Side-chain changes in a minibinder against a bacterial helix-turn-helix protein

The binder covers a surface that is part helix and part loop on its target, a bacterial helix-turn-helix domain-containing protein. The helical part presents threonines, asparagines and basic side chains around a glycine and an isoleucine. Beside it runs a loop carrying lysine, histidine, glycine, arginine and a string of serines.

Target sequence: MVLYISTPELLKRYGVTKGTLINWRNKKDFPEPVIKAHGRSSSRYGIKAVDAWERDNGLLESLEIQPLISKRS

Starting design, a 90-residue minibinder: SSEEEYNKLFKALLEFDKENLKDEFDKVEKIDPNLAKLIIEGIIEDIPSEEEVLEMVDDLSADNGYSEEDKKLLKDFAKKLYKEYEKIAQ

This is the structural model for those sequences.
């Protein structure tokens, strides 16, 4: 079971830069990381919060990507 | 814990801003009220080099439509913060 998604994974998923993702935290209410990391670790985001944000902002449709959580049945 | 160390670094850089970069900090906050916080977070998170921090400022500026003058201010500010980060994160 996957509980987290990392910054590099999100950048690849959305095709955006780190700067854009950080700007989304400020301007579009993108979730804060649940595990904030410095040094050699990557920050990690909660899958539930990101899934909710993606749905609330129409990203699944606009980017034609699969949901992180497929428990829609 | 990693989160405790993160928060300690965040506080140290924010204090460095307010004590040593007060004029720059005030100007940065006039550009965007959360921008200093975002730059500090970008410096601490995900192992950036100075070049990657400056690229982040380019991206923030492009996404928000900041002027070339504001972008230059932000880059100078970010460089000074990154230098302090290198010193305290050792």
């Amino acid at each position: 079971m996957v509980l987290y998604i990392s910054t590099p994974e999100l950048l690849k998923r959305y095709g955006v830069t780190k700067g854009t993702l950080i700007n989304w935290r400020n301007k579009k209410d993108f979730p804060e990381p649940v595990i904030k990391a410095h040094g050699r670790s990557s920050s990690r985001y909660g899958i539930k919060a990101v899934d909710a944000w993606e749905r609330d902002n129409g990203l699944l449709e606009s980017l034609e990507i699969q949901p992180l959580i497929s428990k829609r049945s | 814990s990693s989160e405790e160390e993160y928060n300690k670094l965040f506080k140290a850089l924010l204090e460095f801003d307010k004590e040593n970069l007060k004029d720059e900090f005030d100007k940065v906050e006039k550009i965007d009220p959360n921008l200093a916080k975002l730059i500090i977070e970008g410096i601490i998170e995900d192992i950036p080099s100075e070049e990657e921090v400056l690229e982040m400022v380019d991206d923030l500026s492009a996404d928000n439509g900041y002027s070339e003058e504001d972008k230059k201010l932000l880059k100078d500010f970010a460089k000074k913060l990154y230098k302090e980060y290198e010193k305290i994160a050792q």

All structures and binding outcomes here come from computation, not measurement.

At the start, the binder's first helix lies against target K36 and H38. Its second helix and the loop that follows reach from target I22, R25 and N26 across to T7, K18 and the loop from H38 to S43. Its third helix covers target T17, G19, T20 and N23. Each trial is made on the best design so far and compared with it, and its changes carry forward only if it ranks better.

Trial 1 combines E5K and N64K, and the variant ranks worse than the starting design. Binder E5 hydrogen-bonds to target H38, and binder N64 to target N23. With the lysines in place, the complex cannot be modelled reliably. Extra positive charge may suit this basic surface poorly, but the effects of the two changes cannot be separated.

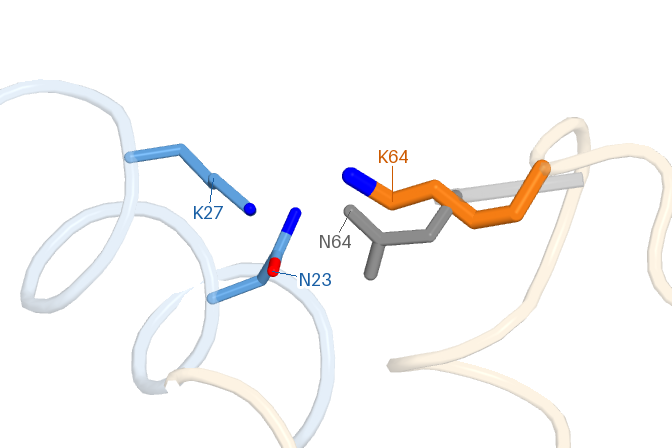
N64K laid onto the earlier design's pose near target N23 and K27, with the old side chain gray, the new one orange and the target's residues blue. Dashes in these pictures mark polar contacts in a single prediction; the text follows the consensus of the predictions, so the two can differ.

Trial 2, E41Q with E45L, is expected to reduce affinity. Both binder glutamates form salt bridges with target R25, and the backbone of binder E45 also hydrogen-bonds to target K18. Neither replacement carries a charge, so lost pairing with the arginine is a possible cause, although the variant's placement is too uncertain to confirm it.

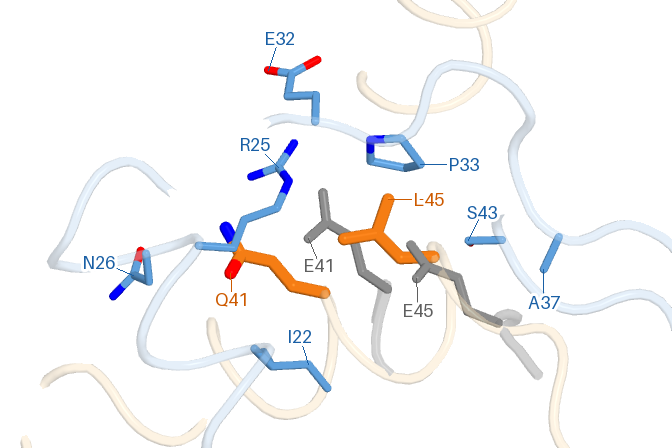
E45L and E41Q, with target residues including R25, E32 and S43.

In trial 3, N64H alone is predicted to destabilize the complex. The asparagine, on the third helix, hydrogen-bonds to target N23, and no dependable arrangement emerges with histidine. Histidine can form hydrogen bonds too, but its bulkier ring may not fit where the small amide does.

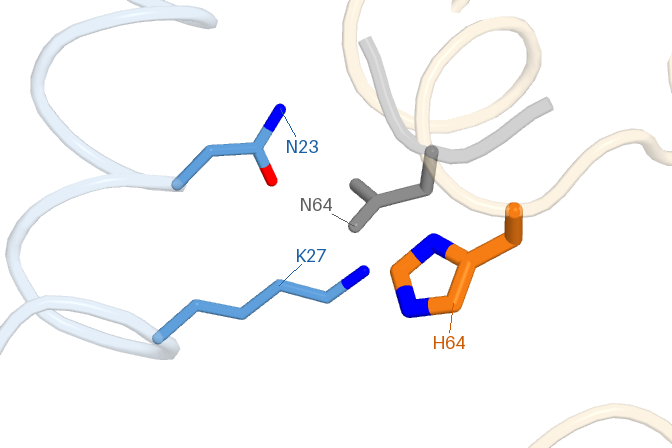
N64H beside target N23 and K27.

Trial 4 makes D32Y, which is expected to be a weaker binder. The aspartate sits in the loop before the binder's second helix and forms a salt bridge with target K27. Where the tyrosine would lie is unclear, but a large neutral ring cannot supply that charge pairing.

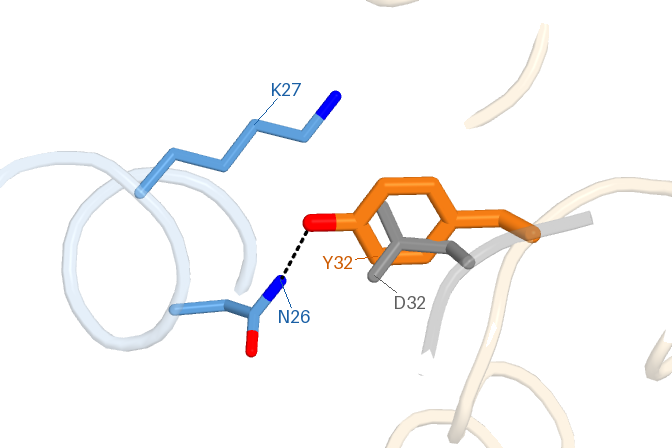
D32Y beside target N26 and K27.

D59G, in trial 5, ranks worse. Binder D59, on the third helix, hydrogen-bonds to target T17 and rests against target T17 and G19. The variant has no well-defined position on the target. Glycine removes the side chain and also tends to loosen a helix, and either effect could contribute.

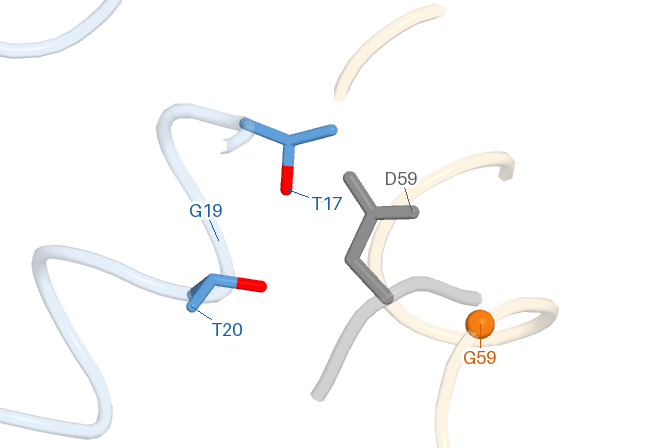
D59G laid onto the earlier design's pose, with target T17, G19 and T20.

Trial 6 pairs E5I with L38Y and is expected to enhance affinity. On the first helix, binder I5 lies against target H38, replacing the glutamate's hydrogen bond with nonpolar contact. On the second helix, binder Y38 keeps the leucine's contacts with target I22 and N26 and also reaches target R25. An aromatic ring can lie well along an arginine side chain, so broader packing is a plausible reason, though neither change is tested alone. Both carry forward.

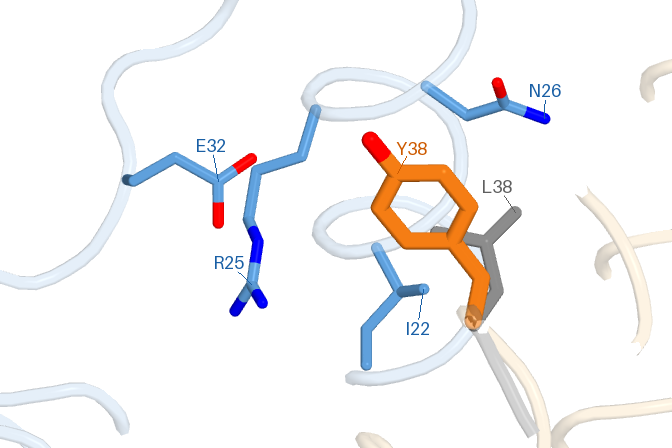
L38Y among target I22, R25, N26 and E32.

Trial 7 introduces D32P and E45R, and the result ranks far worse than the best design so far. Binder D32 pairs with target K27 and binder E45 with target R25, and without these acids no trustworthy complex is found. Proline removes a charge and constrains its loop, while the new arginine may repel the target's. Either could account for much of the loss.

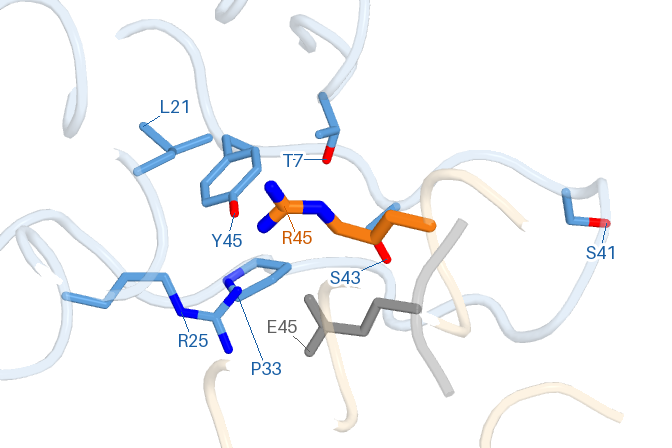
E45R laid onto the earlier design's pose, with target residues including T7, R25 and S43.

In trial 8, L60I and D63E together are predicted to stabilize the complex. Both sit on the third helix. Binder L60 touches target N23, whereas the isoleucine lies against target G19. Binder E63 keeps the aspartate's hydrogen bond to target T20, packs against that threonine and adds a hydrogen bond to target N23. Its longer reach may help, but the credit belongs to the pair.

The loop after the binder's second helix also adjusts. Binder E45 gives up its salt bridge with target R25, hydrogen-bonds to target T7 and the backbone of target S43, and touches target S42. Binder D46 loses its contacts with target T7. L60I and D63E join the best design so far.

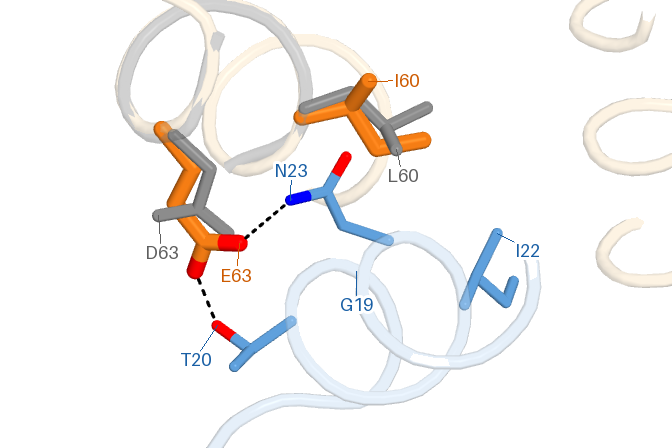
D63E and L60I facing target G19, T20, I22 and N23.

Trial 9, D46F with E84K, is expected to reduce affinity sharply. Binder D46 makes backbone-to-backbone hydrogen bonds with target G39 and S41, while the phenylalanine instead leans on target T7, K18 and I22. Binder position 84, on the fourth helix, has no lasting contact with the target before or after.

Elsewhere, salt bridges appear from binder E45 to target R25 and from binder E52 to target K18. However, binder N34 and G42 lose their hydrogen bonds to target N26 and K18, respectively, and binder I44 leaves target H38. The ring may be making room for itself at the expense of the surrounding fit.

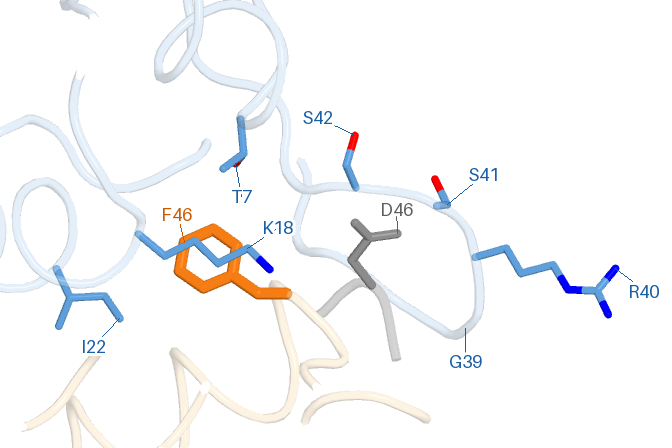
D46F with target T7, K18, I22 and the loop from G39 to S42.

Trial 10 tries D46L alone, and it ranks far worse. The aspartate's backbone bonds to target G39 and S41 give way to a complex too uncertain to read. Leucine has the same backbone groups, so those bonds alone do not explain the result. A nonpolar side chain may be a poor match for this polar stretch of the target.

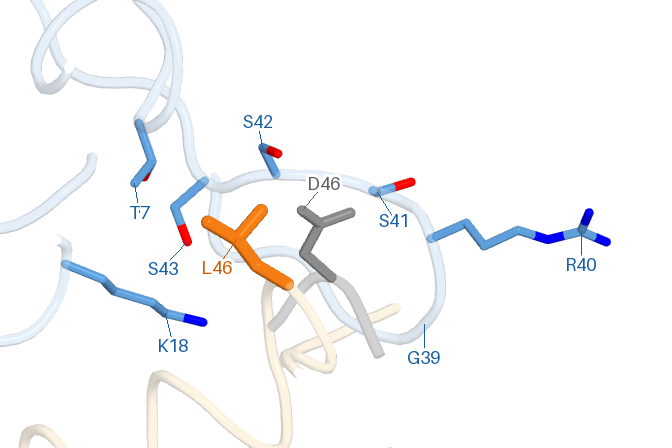
D46L laid onto the earlier design's pose, with target T7, K18 and G39 to S43.

With Y6L and L35R, trial 11 is expected to give a much weaker binder. Binder Y6 rests against target K36, while binder L35, on the second helix, has no persistent target contact. The variant does not settle convincingly on the target. Leucine may cover the lysine less well than a ring does, or arginine may disturb the binder's own packing.

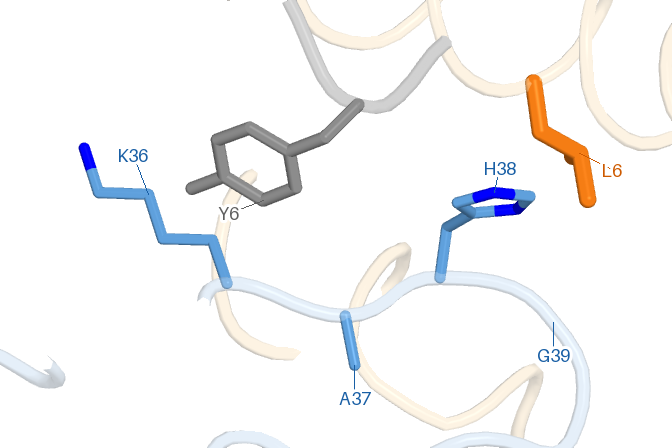
Y6L laid onto the earlier design's pose, with target K36, A37, H38 and G39.

Trial 12, D32E, is predicted to destabilize the complex greatly. In the best design so far, binder D32 hydrogen-bonds to target N26 as well as pairing with target K27. The glutamate's contacts cannot be assigned with confidence. Since the charge is unchanged and the side chain is just one carbon longer, the site appears to depend on aspartate's short reach.

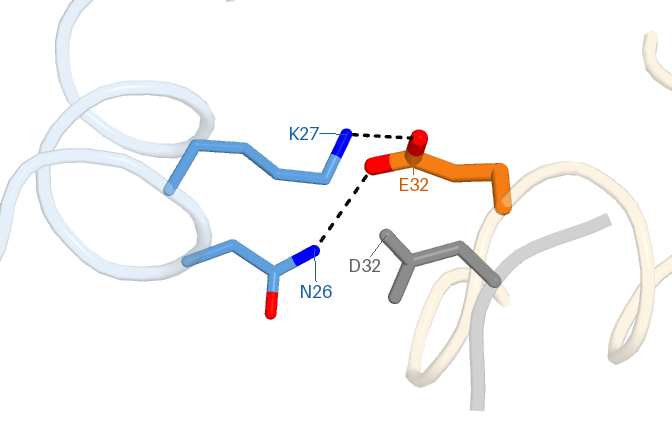
D32E next to target N26 and K27.

D32L and I60R, in trial 13, rank far worse. The changes remove the binder aspartate that engages target N26 and K27 and put a long, charged side chain where isoleucine meets target G19. The binding geometry is unresolved. Given the other results at binder position 32, the leucine could be enough to explain the loss, so little can be concluded about the arginine.

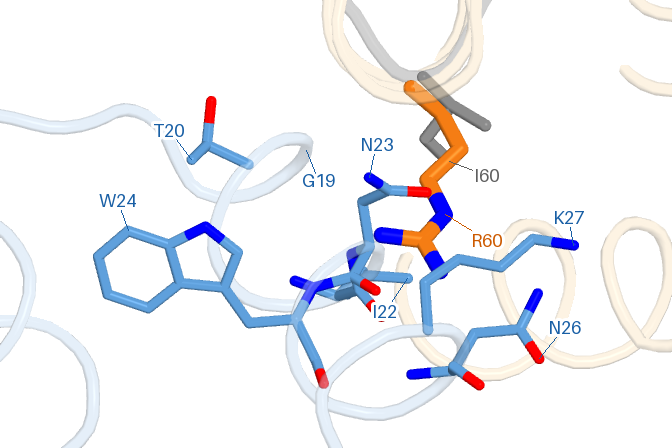
I60R laid onto the earlier design's pose, with target residues including G19, I22 and N23.

In trial 14, G42F is expected to reduce affinity by a wide margin. Binder G42, on the second helix, hydrogen-bonds through its backbone to target K18. No reliable placement is found with phenylalanine. The absence of a side chain probably allows a close approach that a large ring would obstruct.

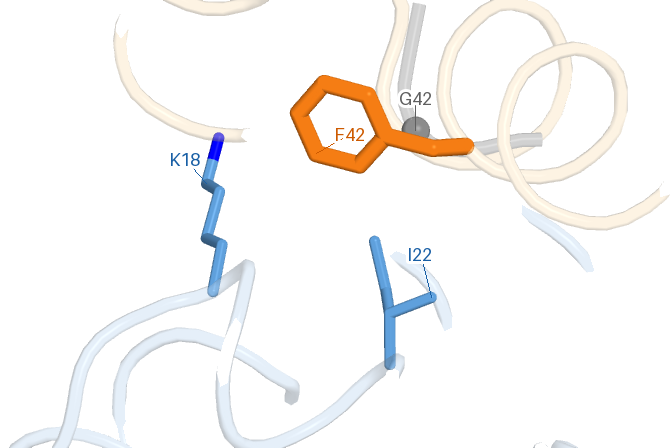
G42F beside target K18 and I22.

Trial 15 makes E45N, expected to be a far weaker binder. Binder E45 hydrogen-bonds to target T7 and the backbone of target S43, lies against target S42 and S43, and bonds through its own backbone to target K18. The asparagine variant yields no clear interface. Though polar, asparagine is shorter and neutral, and may lack the reach or charge this position needs.

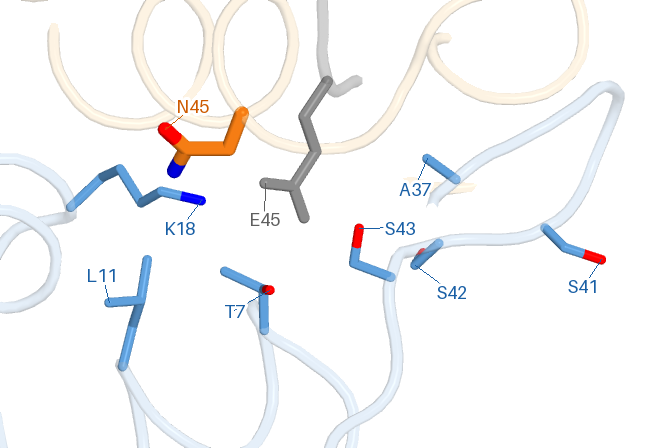
E45N with target residues including T7, K18, S42 and S43.

Trial 16, D59E, ranks worse. The glutamate keeps the hydrogen bond to target T17 and the packing against target T17 and G19, and it adds a hydrogen bond to the backbone of that glycine. These contacts do not explain the result. A longer, more flexible side chain may cost more to hold in place.

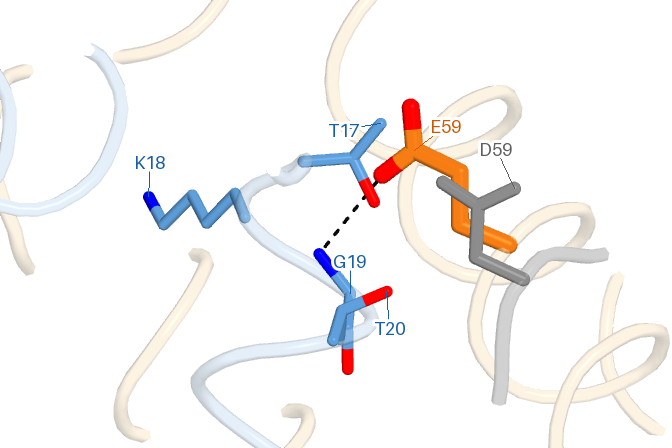
D59E beside target T17, K18, G19 and T20.

In trial 17, D46E ranks about the same as the best design so far. The glutamate keeps the backbone bond to target G39, loses the one to target S41, and both touches and hydrogen-bonds to target S42. Binder E45 loses its own contact with that serine, so the exchange may simply be even. The position seems to accept either acid, and binder D46 stays.

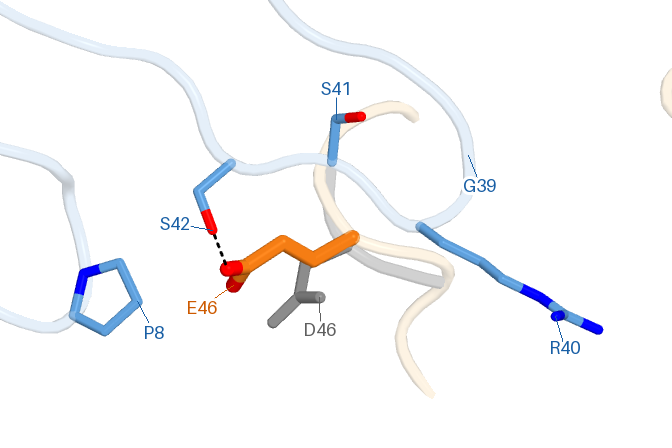
D46E with target P8 and the loop from G39 to S42.

Trial 18 combines Y38V with I47H and is predicted to destabilize the complex severely. Binder Y38 spans target I22, R25 and N26, while binder I47 lies along target G39 and R40 and shares a backbone hydrogen bond with that glycine. How the variant would sit remains uncertain. Valine probably covers less than tyrosine, and histidine may pack less well than isoleucine, but their shares of the loss are unknown.

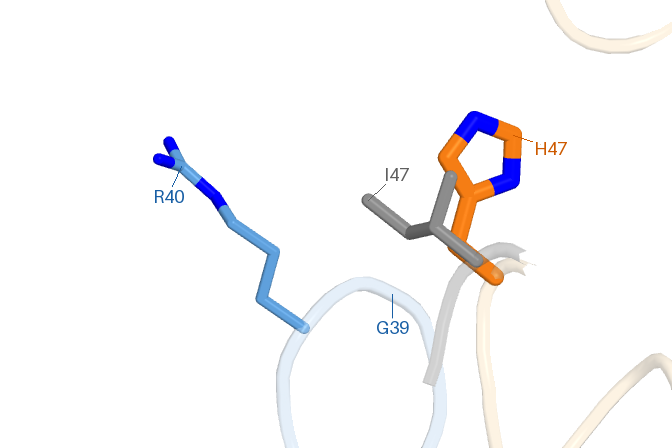
I47H laid onto the earlier design's pose, with target G39 and R40.

Trial 19, E41K, is expected to enhance affinity greatly. Binder E41, on the second helix, forms a salt bridge with target R25. The lysine forms one with target E32 instead, although it lies close to the like charge of that arginine. Meanwhile binder E45 regains its salt bridge with target R25 and lets go of target T7 and S42, and binder D46 again touches and hydrogen-bonds to target T7. Binder N34 loses its hydrogen bond to target N26.

A likely reading is that the charges are now better distributed: target E32 gains a partner, and target R25 still has one, which may soften the repulsion from the lysine. The change is kept.

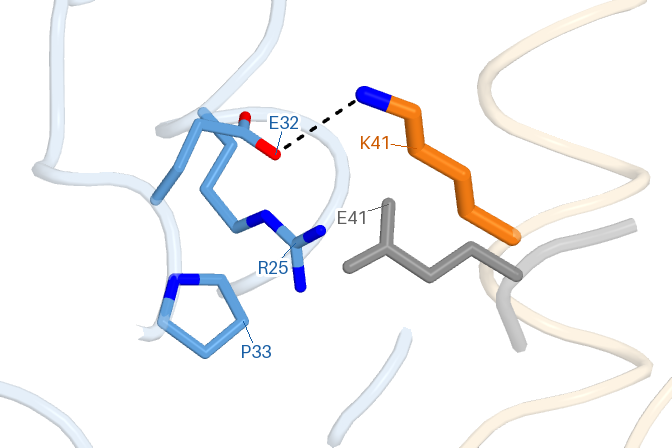
E41K near target R25, E32 and P33.

The best design overall is that of trial 19, carrying E5I, L38Y, E41K, L60I and D63E. It ranks far better than the starting design, and its interface is predicted with confidence.

Final sequence: SSEEIYNKLFKALLEFDKENLKDEFDKVEKIDPNLAKYIIKGIIEDIPSEEEVLEMVDDISAENGYSEEDKKLLKDFAKKLYKEYEKIAQ

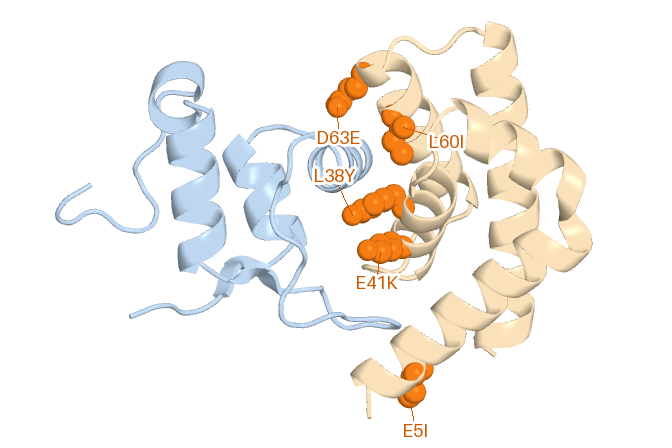
The whole final complex, with the target pale blue, the binder pale orange and the side chains that differ from the start as orange spheres.

Against this target, the predictions favor charges matched to their immediate neighbors. The clearest gain comes from lysine at binder position 41, facing target E32, with glutamate at binder position 45 available to target R25. In the same central region they favor glycine at binder position 42, close to target K18, and an acid at binder position 46, where aspartate and glutamate fare alike. Aspartate is preferred even over glutamate at binder position 32, against target N26 and K27, and at binder position 59, against target T17. Asparagine at binder position 64 suits target N23.

Support for the other positions comes from paired changes or from contacts alone. In the favored model, binder I5, L9 and I44 gather around target H38, binder Y6 covers target K36, binder Y38 lies across target I22, R25 and N26 and hydrogen-bonds to target E32, and binder I47 follows target G39 and R40. Binder M56 covers target G19, and binder E63 reaches target T20 and N23. Binder I60 arrives with that glutamate but shows no steady target contact in the final complex.

The predictions argue against a bulky residue at binder position 42, nonpolar residues at 46, and giving up the aspartates at 32 and 59, the glutamate at 45 or the asparagine at 64. On this largely polar surface, they favor side chains that match their site in length as well as in charge.